# Side-chain swaps in a minibinder against an S100-A1-like protein

Target, protein S100-A1-like from sharks (Selachii): MSFELSQVNCALQTLLKVFKDAASSDNDKTTLNRKELYDLIQNQLPSIVQDDFDERFEGFYSCLEGGSNSKVNFKEFMCLLATIVVCREEQS

Starting minibinder, 67 residues: SPALSFSEAQRIGARRARAFLRENGIDEEDVRRLLASFIDSDDDDEVFFFVAGAIAAFFEGDLARAQ

Backbone model:
């Protein structure tokens, strides 16, 4: 299989668009609140949503300084996705 | 099931992303340059963990099916 730098860029641009579209629903167009982030993942990234997702999602917020009231930027969104995937791979 | 800490997941994910890029002949410097338009970071583990998320989302099929 051939995997190219352009595919990394395509994935990043697509994730950024999905994030920005979700963030555009409030005054702060660069961050998501907890409900917006949860809804984004449920609607747009269903393969991420499995049995342990709610536990991982809660754990993510416990690491943020503002807790459940934290606004999540694009970098933190990507870190959440990567964390879920890495933890799943270590379990199987 | 045991959960990894964020810092452990970051190190593992970054290592896996770099290995995957190397296996596919993708220069890490080109990736760092690309990522500069997405995040402002000088921490390689953070940068390549970010890449791990993008790769995983692509290969888990959500984005590929949507495209």
């Amino acid at each position: 299989m051939s995997f190219e730098l352009s595919q990394v860029n395509c994935a990043l641009q697509t994730l950024l668009k999905v994030f920005k579209d979700a963030a555009s629903s409030d005054n702060d167009k660069t961050t998501l609140n907890r409900k917006e982030l949860y809804d984004l993942i449920q609607n747009q990234l269903p393969s991420i949503v499995q049995d342990d997702f709610d536990e991982r999602f809660e754990g993510f917020y416990s690491c943020l300084e503002g807790g459940s009231n934290s606004k999540v930027n694009f970098k933190e969104f990507m870190c959440l996705l990567a964390t879920i995937v890495v933890c799943r791979e270590e379990q199987s | 099931s045991p959960a990894l800490s964020f810092s452990e997941a970051q190190r593992i994910g970054a290592r896996r992303a770099r290995a995957f890029l190397r296996e596919n002949g993708i220069d890490e410097e080109d990736v760092r340059r690309l990522l500069a338009s997405f995040i402002d970071s000088d921490d390689d583990d953070e940068v390549f963990f970010f890449v791990a998320g993008a790769i995983a989302a692509f290969f888990e099929g959500d984005l590929a099916r949507a495209q």

The site was a largely nonpolar surface formed by the target's N-terminal region (F3 to L16), its C-terminal helix (F74 to E90) and the short segment from L45 to S47. Binder helix 3 spanned the two terminal regions. Helix 1 ran from the target's C-terminal helix to its F3, helix 2 followed its N-terminal helix, and helix 4 reached its L45 segment.

All structures and binding effects described here were computed, and none was measured in an experiment. Each variant was made from, and compared with, the best design up to that point, called the reference. Swaps always refer to binder residues.

## Helix 3 and the flanking loops

A52H+F58A+R65A was predicted to improve binding and became the reference. Where alanine had grazed target A82, H52 lay against target E89 and hydrogen-bonded to it. A58 gave up the ring's contacts with target F3 and Q7, while position 65 stayed off the interface. The new polar contact plausibly helped, although this variant could not separate the swaps.

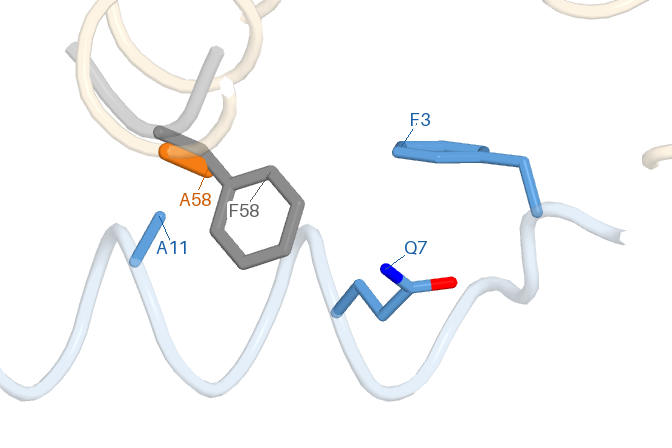
F58A beside target F3, Q7 and A11, with the old side chain in gray, the new one in orange and target residues in blue. These views use one predicted model apiece and draw its polar contacts as dashes; some don't hold up in repeat predictions, and the text doesn't count them.

With A3L+A64R, predicted affinity increased again, and both swaps were carried forward. The longer L3 just reached target D52 and R56, whereas position 64 had no lasting partner before or after. The backbone of binder D40 also gained a hydrogen bond to target K75. These modest changes explained the gain only in part.

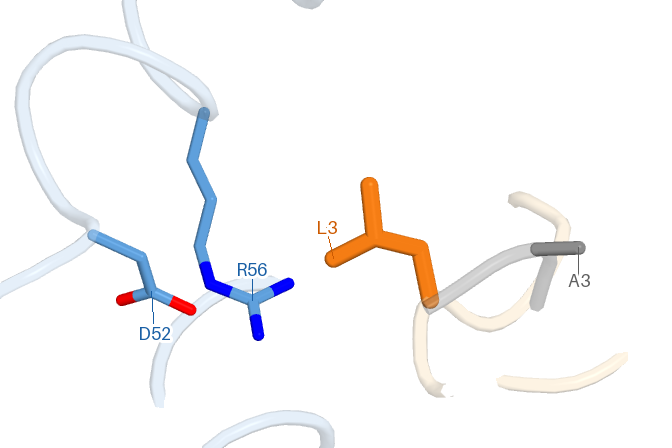
A3L with target D52 and R56.

I39D+S41Y+A66Q made the modelled interaction much weaker. Binder I39 had rested against target F74 and K75, but aspartate kept only K75. Position 41 still skimmed that lysine, and position 66 remained unengaged. Replacing a hydrophobic group with a charge beside the target phenylalanine was a plausible, though unisolated, cause.

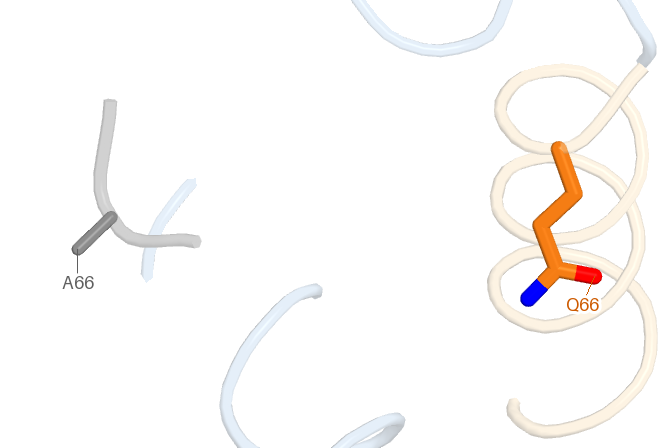
A66Q, with the old binder laid onto the new pose and no target residue near enough to draw.

F50Q alone was predicted to impair binding severely. The phenyl ring had covered target K75, M78 and C79. Glutamine retained M78 and C79 and hydrogen-bonded to the K75 backbone, but elsewhere the salt bridge from binder E60 to target R88 disappeared. A hydrogen bond apparently could not replace aromatic bulk on this mostly nonpolar patch.

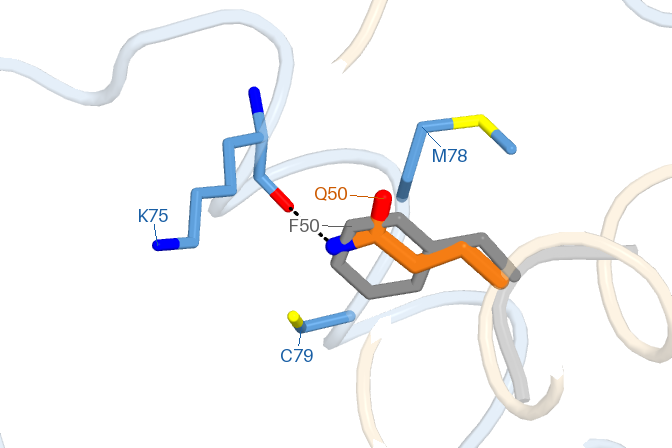
F50Q with target K75, M78 and C79.

The predicted effect of L4Y+A54V was strongly negative. Y4 gained a hydrogen bond to target E90 but lost leucine's contact with target C87. V54 reached target A11, L15 and M78 as well as the original L12, while binder L34 lost L12. Valine may have crowded a tight spot, though the tyrosine could also have been responsible.

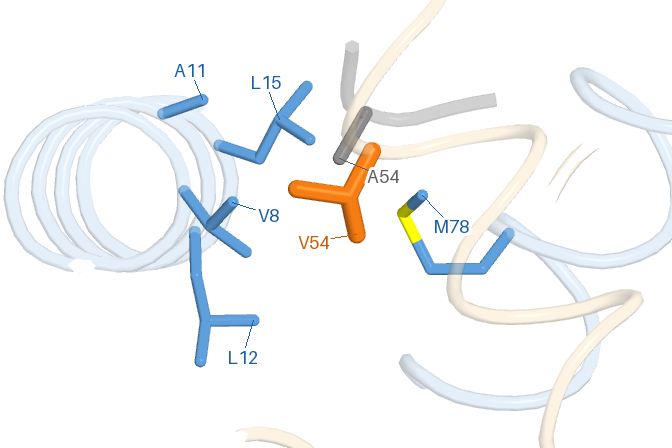
A54V among target V8, A11, L12, L15 and M78.

## The binder's terminal segments

A66L left predicted affinity essentially unchanged and was not kept. Alanine had made no stable contact, whereas leucine met target T14, V18 and Q44. Added contact at this edge thus brought no evident benefit.

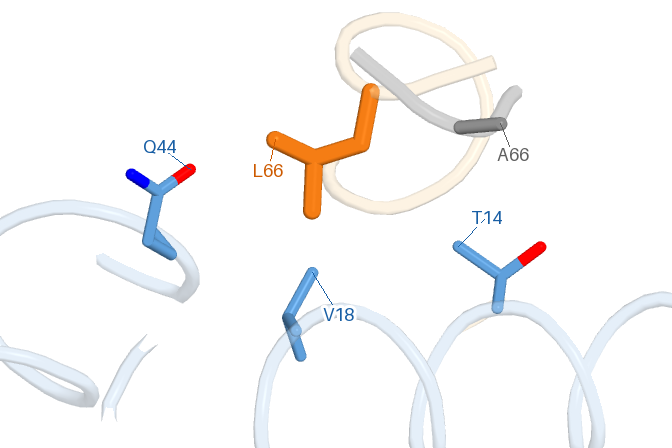
A66L with target T14, V18 and Q44, the old binder laid onto the new pose.

L4W+A9F+A57N was predicted to diminish binding. Like tyrosine, W4 kept target E90 and lost C87. F9 extended from target V86 onto T83 and C87, and N57 placed a polar amide loosely near target L45, S47, I48 and V85. Leucine may fit position 4 better than a ring, but neither aromatic swap was tested alone.

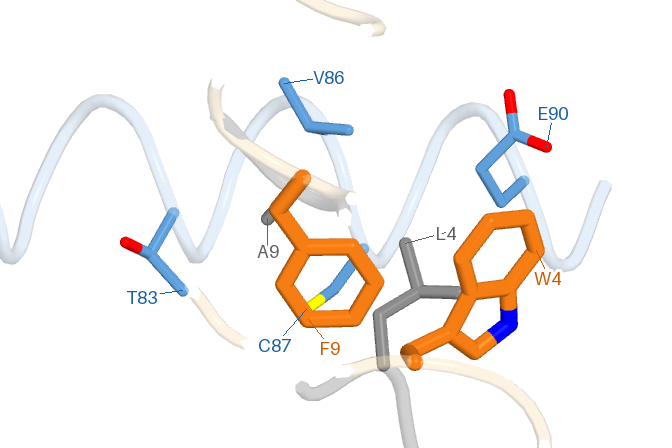
L4W and A9F with target T83, V86, C87 and E90.

The modelled interaction weakened with A36S+F59L+D62R. Binder D62 had nestled against target L45, P46 and S47, hydrogen-bonding to both the backbone and side chain of S47. Arginine preserved none of this. Because positions 36 and 59 lacked persistent contacts in either design, loss of the short hydrogen-bond acceptor was the likeliest explanation.

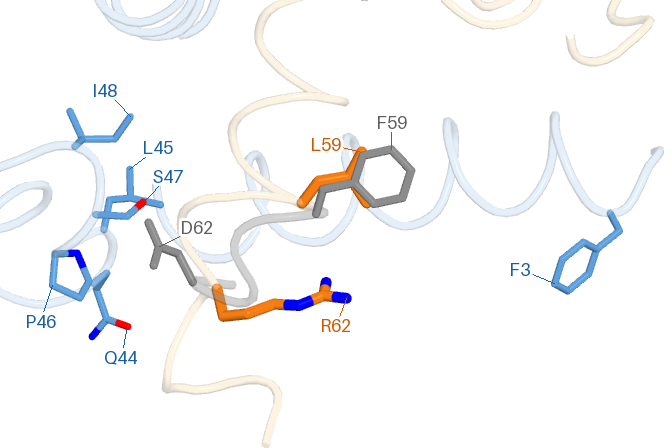
D62R and F59L with target F3 and Q44 to I48.

## The target's N-terminal region

For L34F+I55Y, predicted affinity decreased sharply. In the reference, binder L34 lay against target V8, N9 and L12, and binder I55 against target F3. The variant could not be placed reliably on the target, so crowding by the larger rings remained a conjecture.

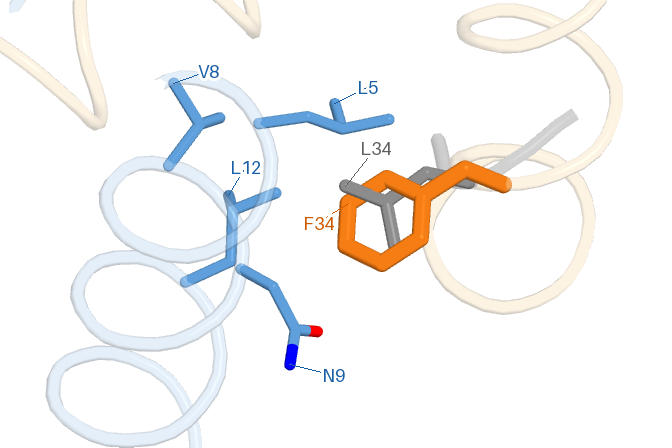
L34F with target L5, V8, N9 and L12.

I26F+I55K had a large negative predicted effect. Both isoleucines had touched target F3, and neither replacement did: F26 met target S2, E4 and L5, while K55 only brushed target V8. Binder L34 and L35 also lost target L12, suggesting wider disruption of the hydrophobic packing.

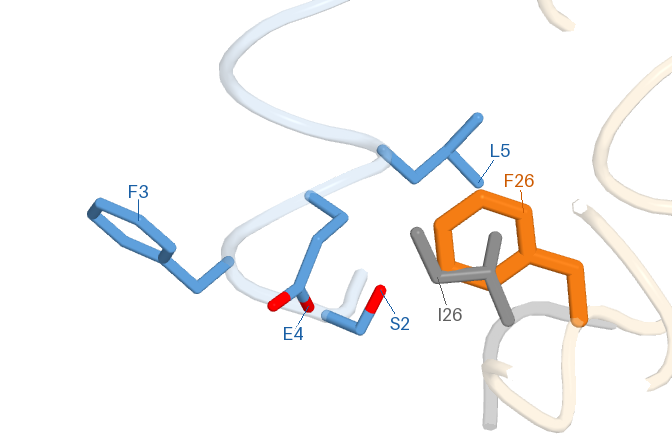
I26F with target S2, F3, E4 and L5.

## The target's C-terminal helix

F6D+L35M+H52I was predicted to impair binding. D6 lost the ring's contact with target C79, and I52 exchanged the hydrogen bond to target E89 for contact with target A82. M35 still met target L12. Binder L4 and A9 also lost their hold on the C-terminal helix, so the cost may have been spread along it.

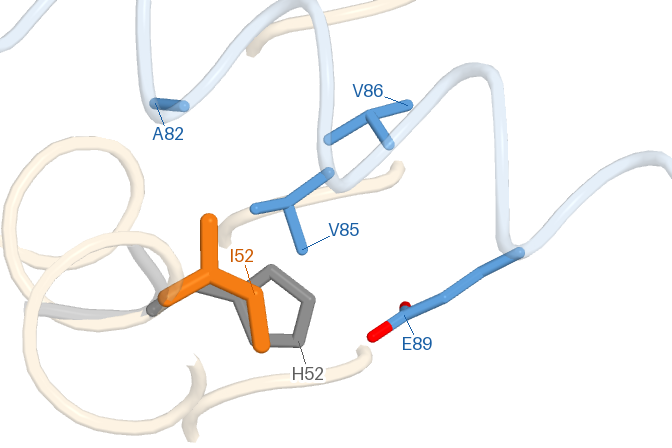
H52I with target A82, V85, V86 and E89.

G13Y+F20V+G53F greatly weakened the modelled interaction. Both glycines had made only glancing contact. Y13 hydrogen-bonded to target E89 and E90, and F53 reached target L15, M78, L81, A82 and V85. However, V20 lost target F3, and binder L4 and A9 again disengaged. The new rings may have displaced neighboring contacts, but no single swap could be blamed.

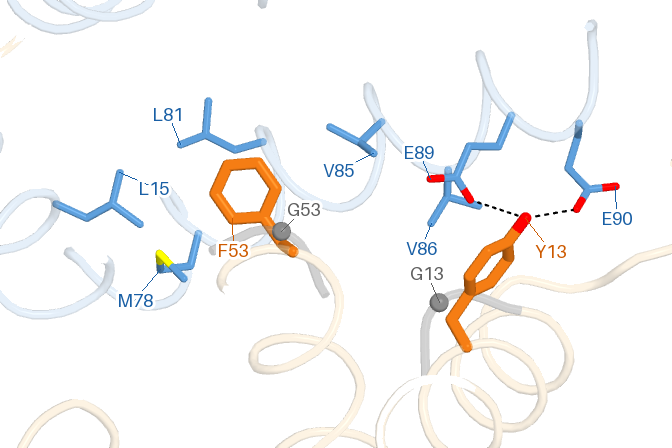
G53F and G13Y with target L15, M78, L81, V85, V86, E89 and E90.

## Contacts along the target's first helix

Predicted affinity fell with N24H+A56P+L63A. Binder L63 had contacted target A11, T14, L15 and L45, all of which alanine lost. Position 24 shifted from target F3 to E4. P56 retained target V85, but proline tends to distort helices, so backbone strain and lost packing were both credible causes.

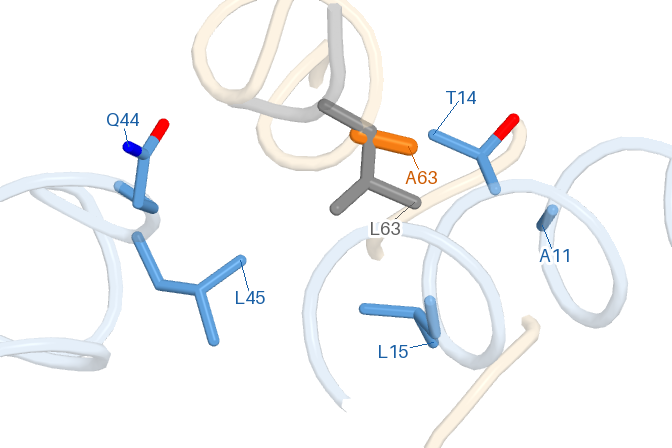
L63A with target A11, T14, L15, Q44 and L45.

N24P+F59W+A66D was predicted to diminish binding substantially. P24 lost target F3, W59 gained target Q7, and position 66 stayed free. The bridge from binder E60 to target R88 also broke. Proline may have disturbed helix 1, since the direct contacts hardly explained so large a decline.

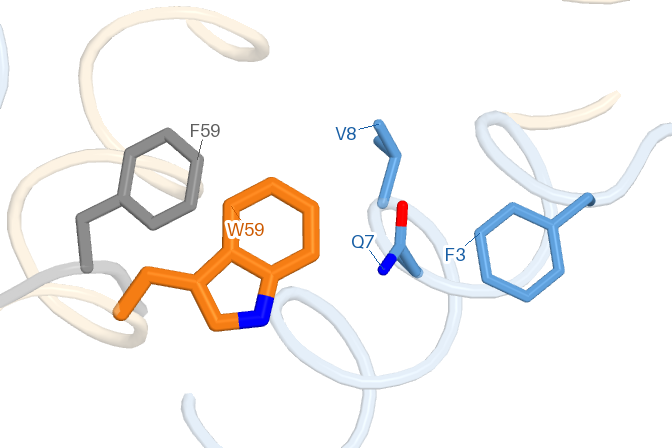
F59W with target F3, Q7 and V8.

## The target surface from M78 to E89

On its own, H52G had a negative predicted effect. Glycine lost both the hydrogen bond and the packing against target E89, and found no other partner. This supported a contribution from histidine, although glycine's flexibility could also have loosened helix 3.

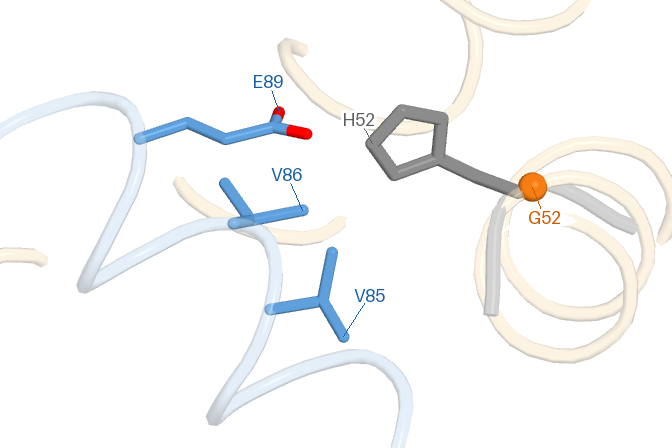
H52G with target V85, V86 and E89.

With F49W+F50E, the modelled interaction became far weaker. W49 kept target C79, A82 and T83 but lost V86, while E50 retained only target M78. Taken with F50Q, this suggested that a polar or charged group suited position 50 poorly, though tryptophan may have added to the cost.

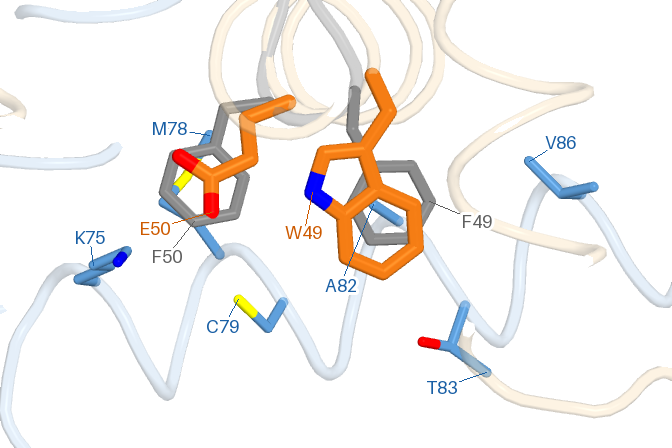
F49W and F50E with target K75, M78, C79, A82, T83 and V86.

F6W+A66P lowered predicted affinity. Phenylalanine had sat against target C79, whereas the larger indole only grazed target F60 and C79. Binder F50 lost C79 too. Position 66 remained out of contact, but an effect of proline on helix 4 could not be excluded.

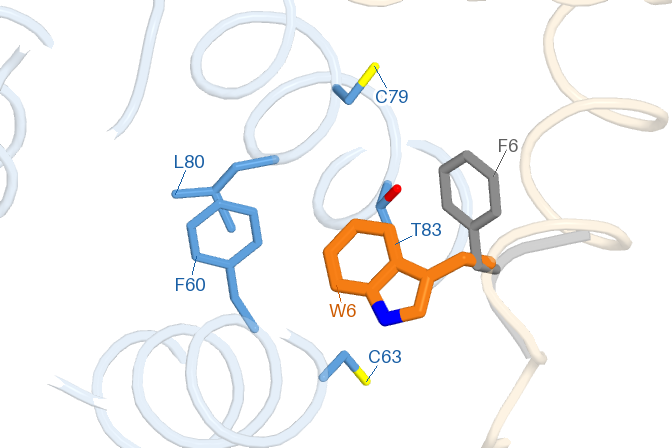
F6W with target F60, C63, C79, L80 and T83.

G53L was predicted to boost binding and was retained. Glycine had only skirted target L81, A82 and V85, whereas leucine settled against target L15, M78, L81 and A82. Binder I39 also gained target M78. Leucine probably filled a hydrophobic gap and may have steadied the helix. Phenylalanine had reached the same patch, but its accompanying swaps prevented a direct comparison.

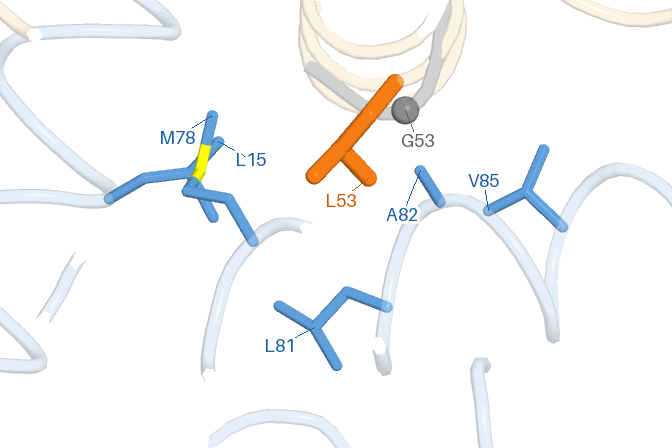
G53L with target L15, M78, L81, A82 and V85.

## The whole interface

The best design carried A3L+A52H+G53L+F58A+A64R+R65A. Its interface was modelled with confidence, and its predicted binding was much stronger than that of the starting design.

Final sequence: SPLLSFSEAQRIGARRARAFLRENGIDEEDVRRLLASFIDSDDDDEVFFFVHLAIAAAFEGDLRAAQ

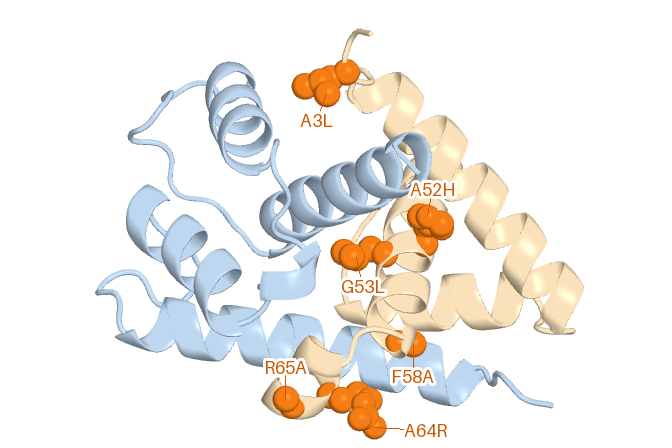
The final complex, with the target in pale blue, the binder in pale orange and side chains that differ from the start as orange spheres.

The predictions favored a hydrophobic center bordered by specific polar contacts. Single swaps gave the clearest support for binder F50, an aromatic against target M78 and C79; binder L53, an aliphatic side chain between the target's terminal helices; and binder H52, a hydrogen-bond partner for target E89. Combined swaps pointed less directly to keeping the binder's aliphatic L4, I26, L34, I39, I55 and L63, its F6 and F20 rings, a small A54, and D62 as an acceptor for target S47.

The predictions argued against polar groups at binder position 50 and, more tentatively, against charges at other nonpolar contacts, prolines within helices and larger rings where side chains already fitted. Extra contacts alone were not enough: added bulk appeared most useful where it filled open nonpolar space and left the surrounding packing largely intact.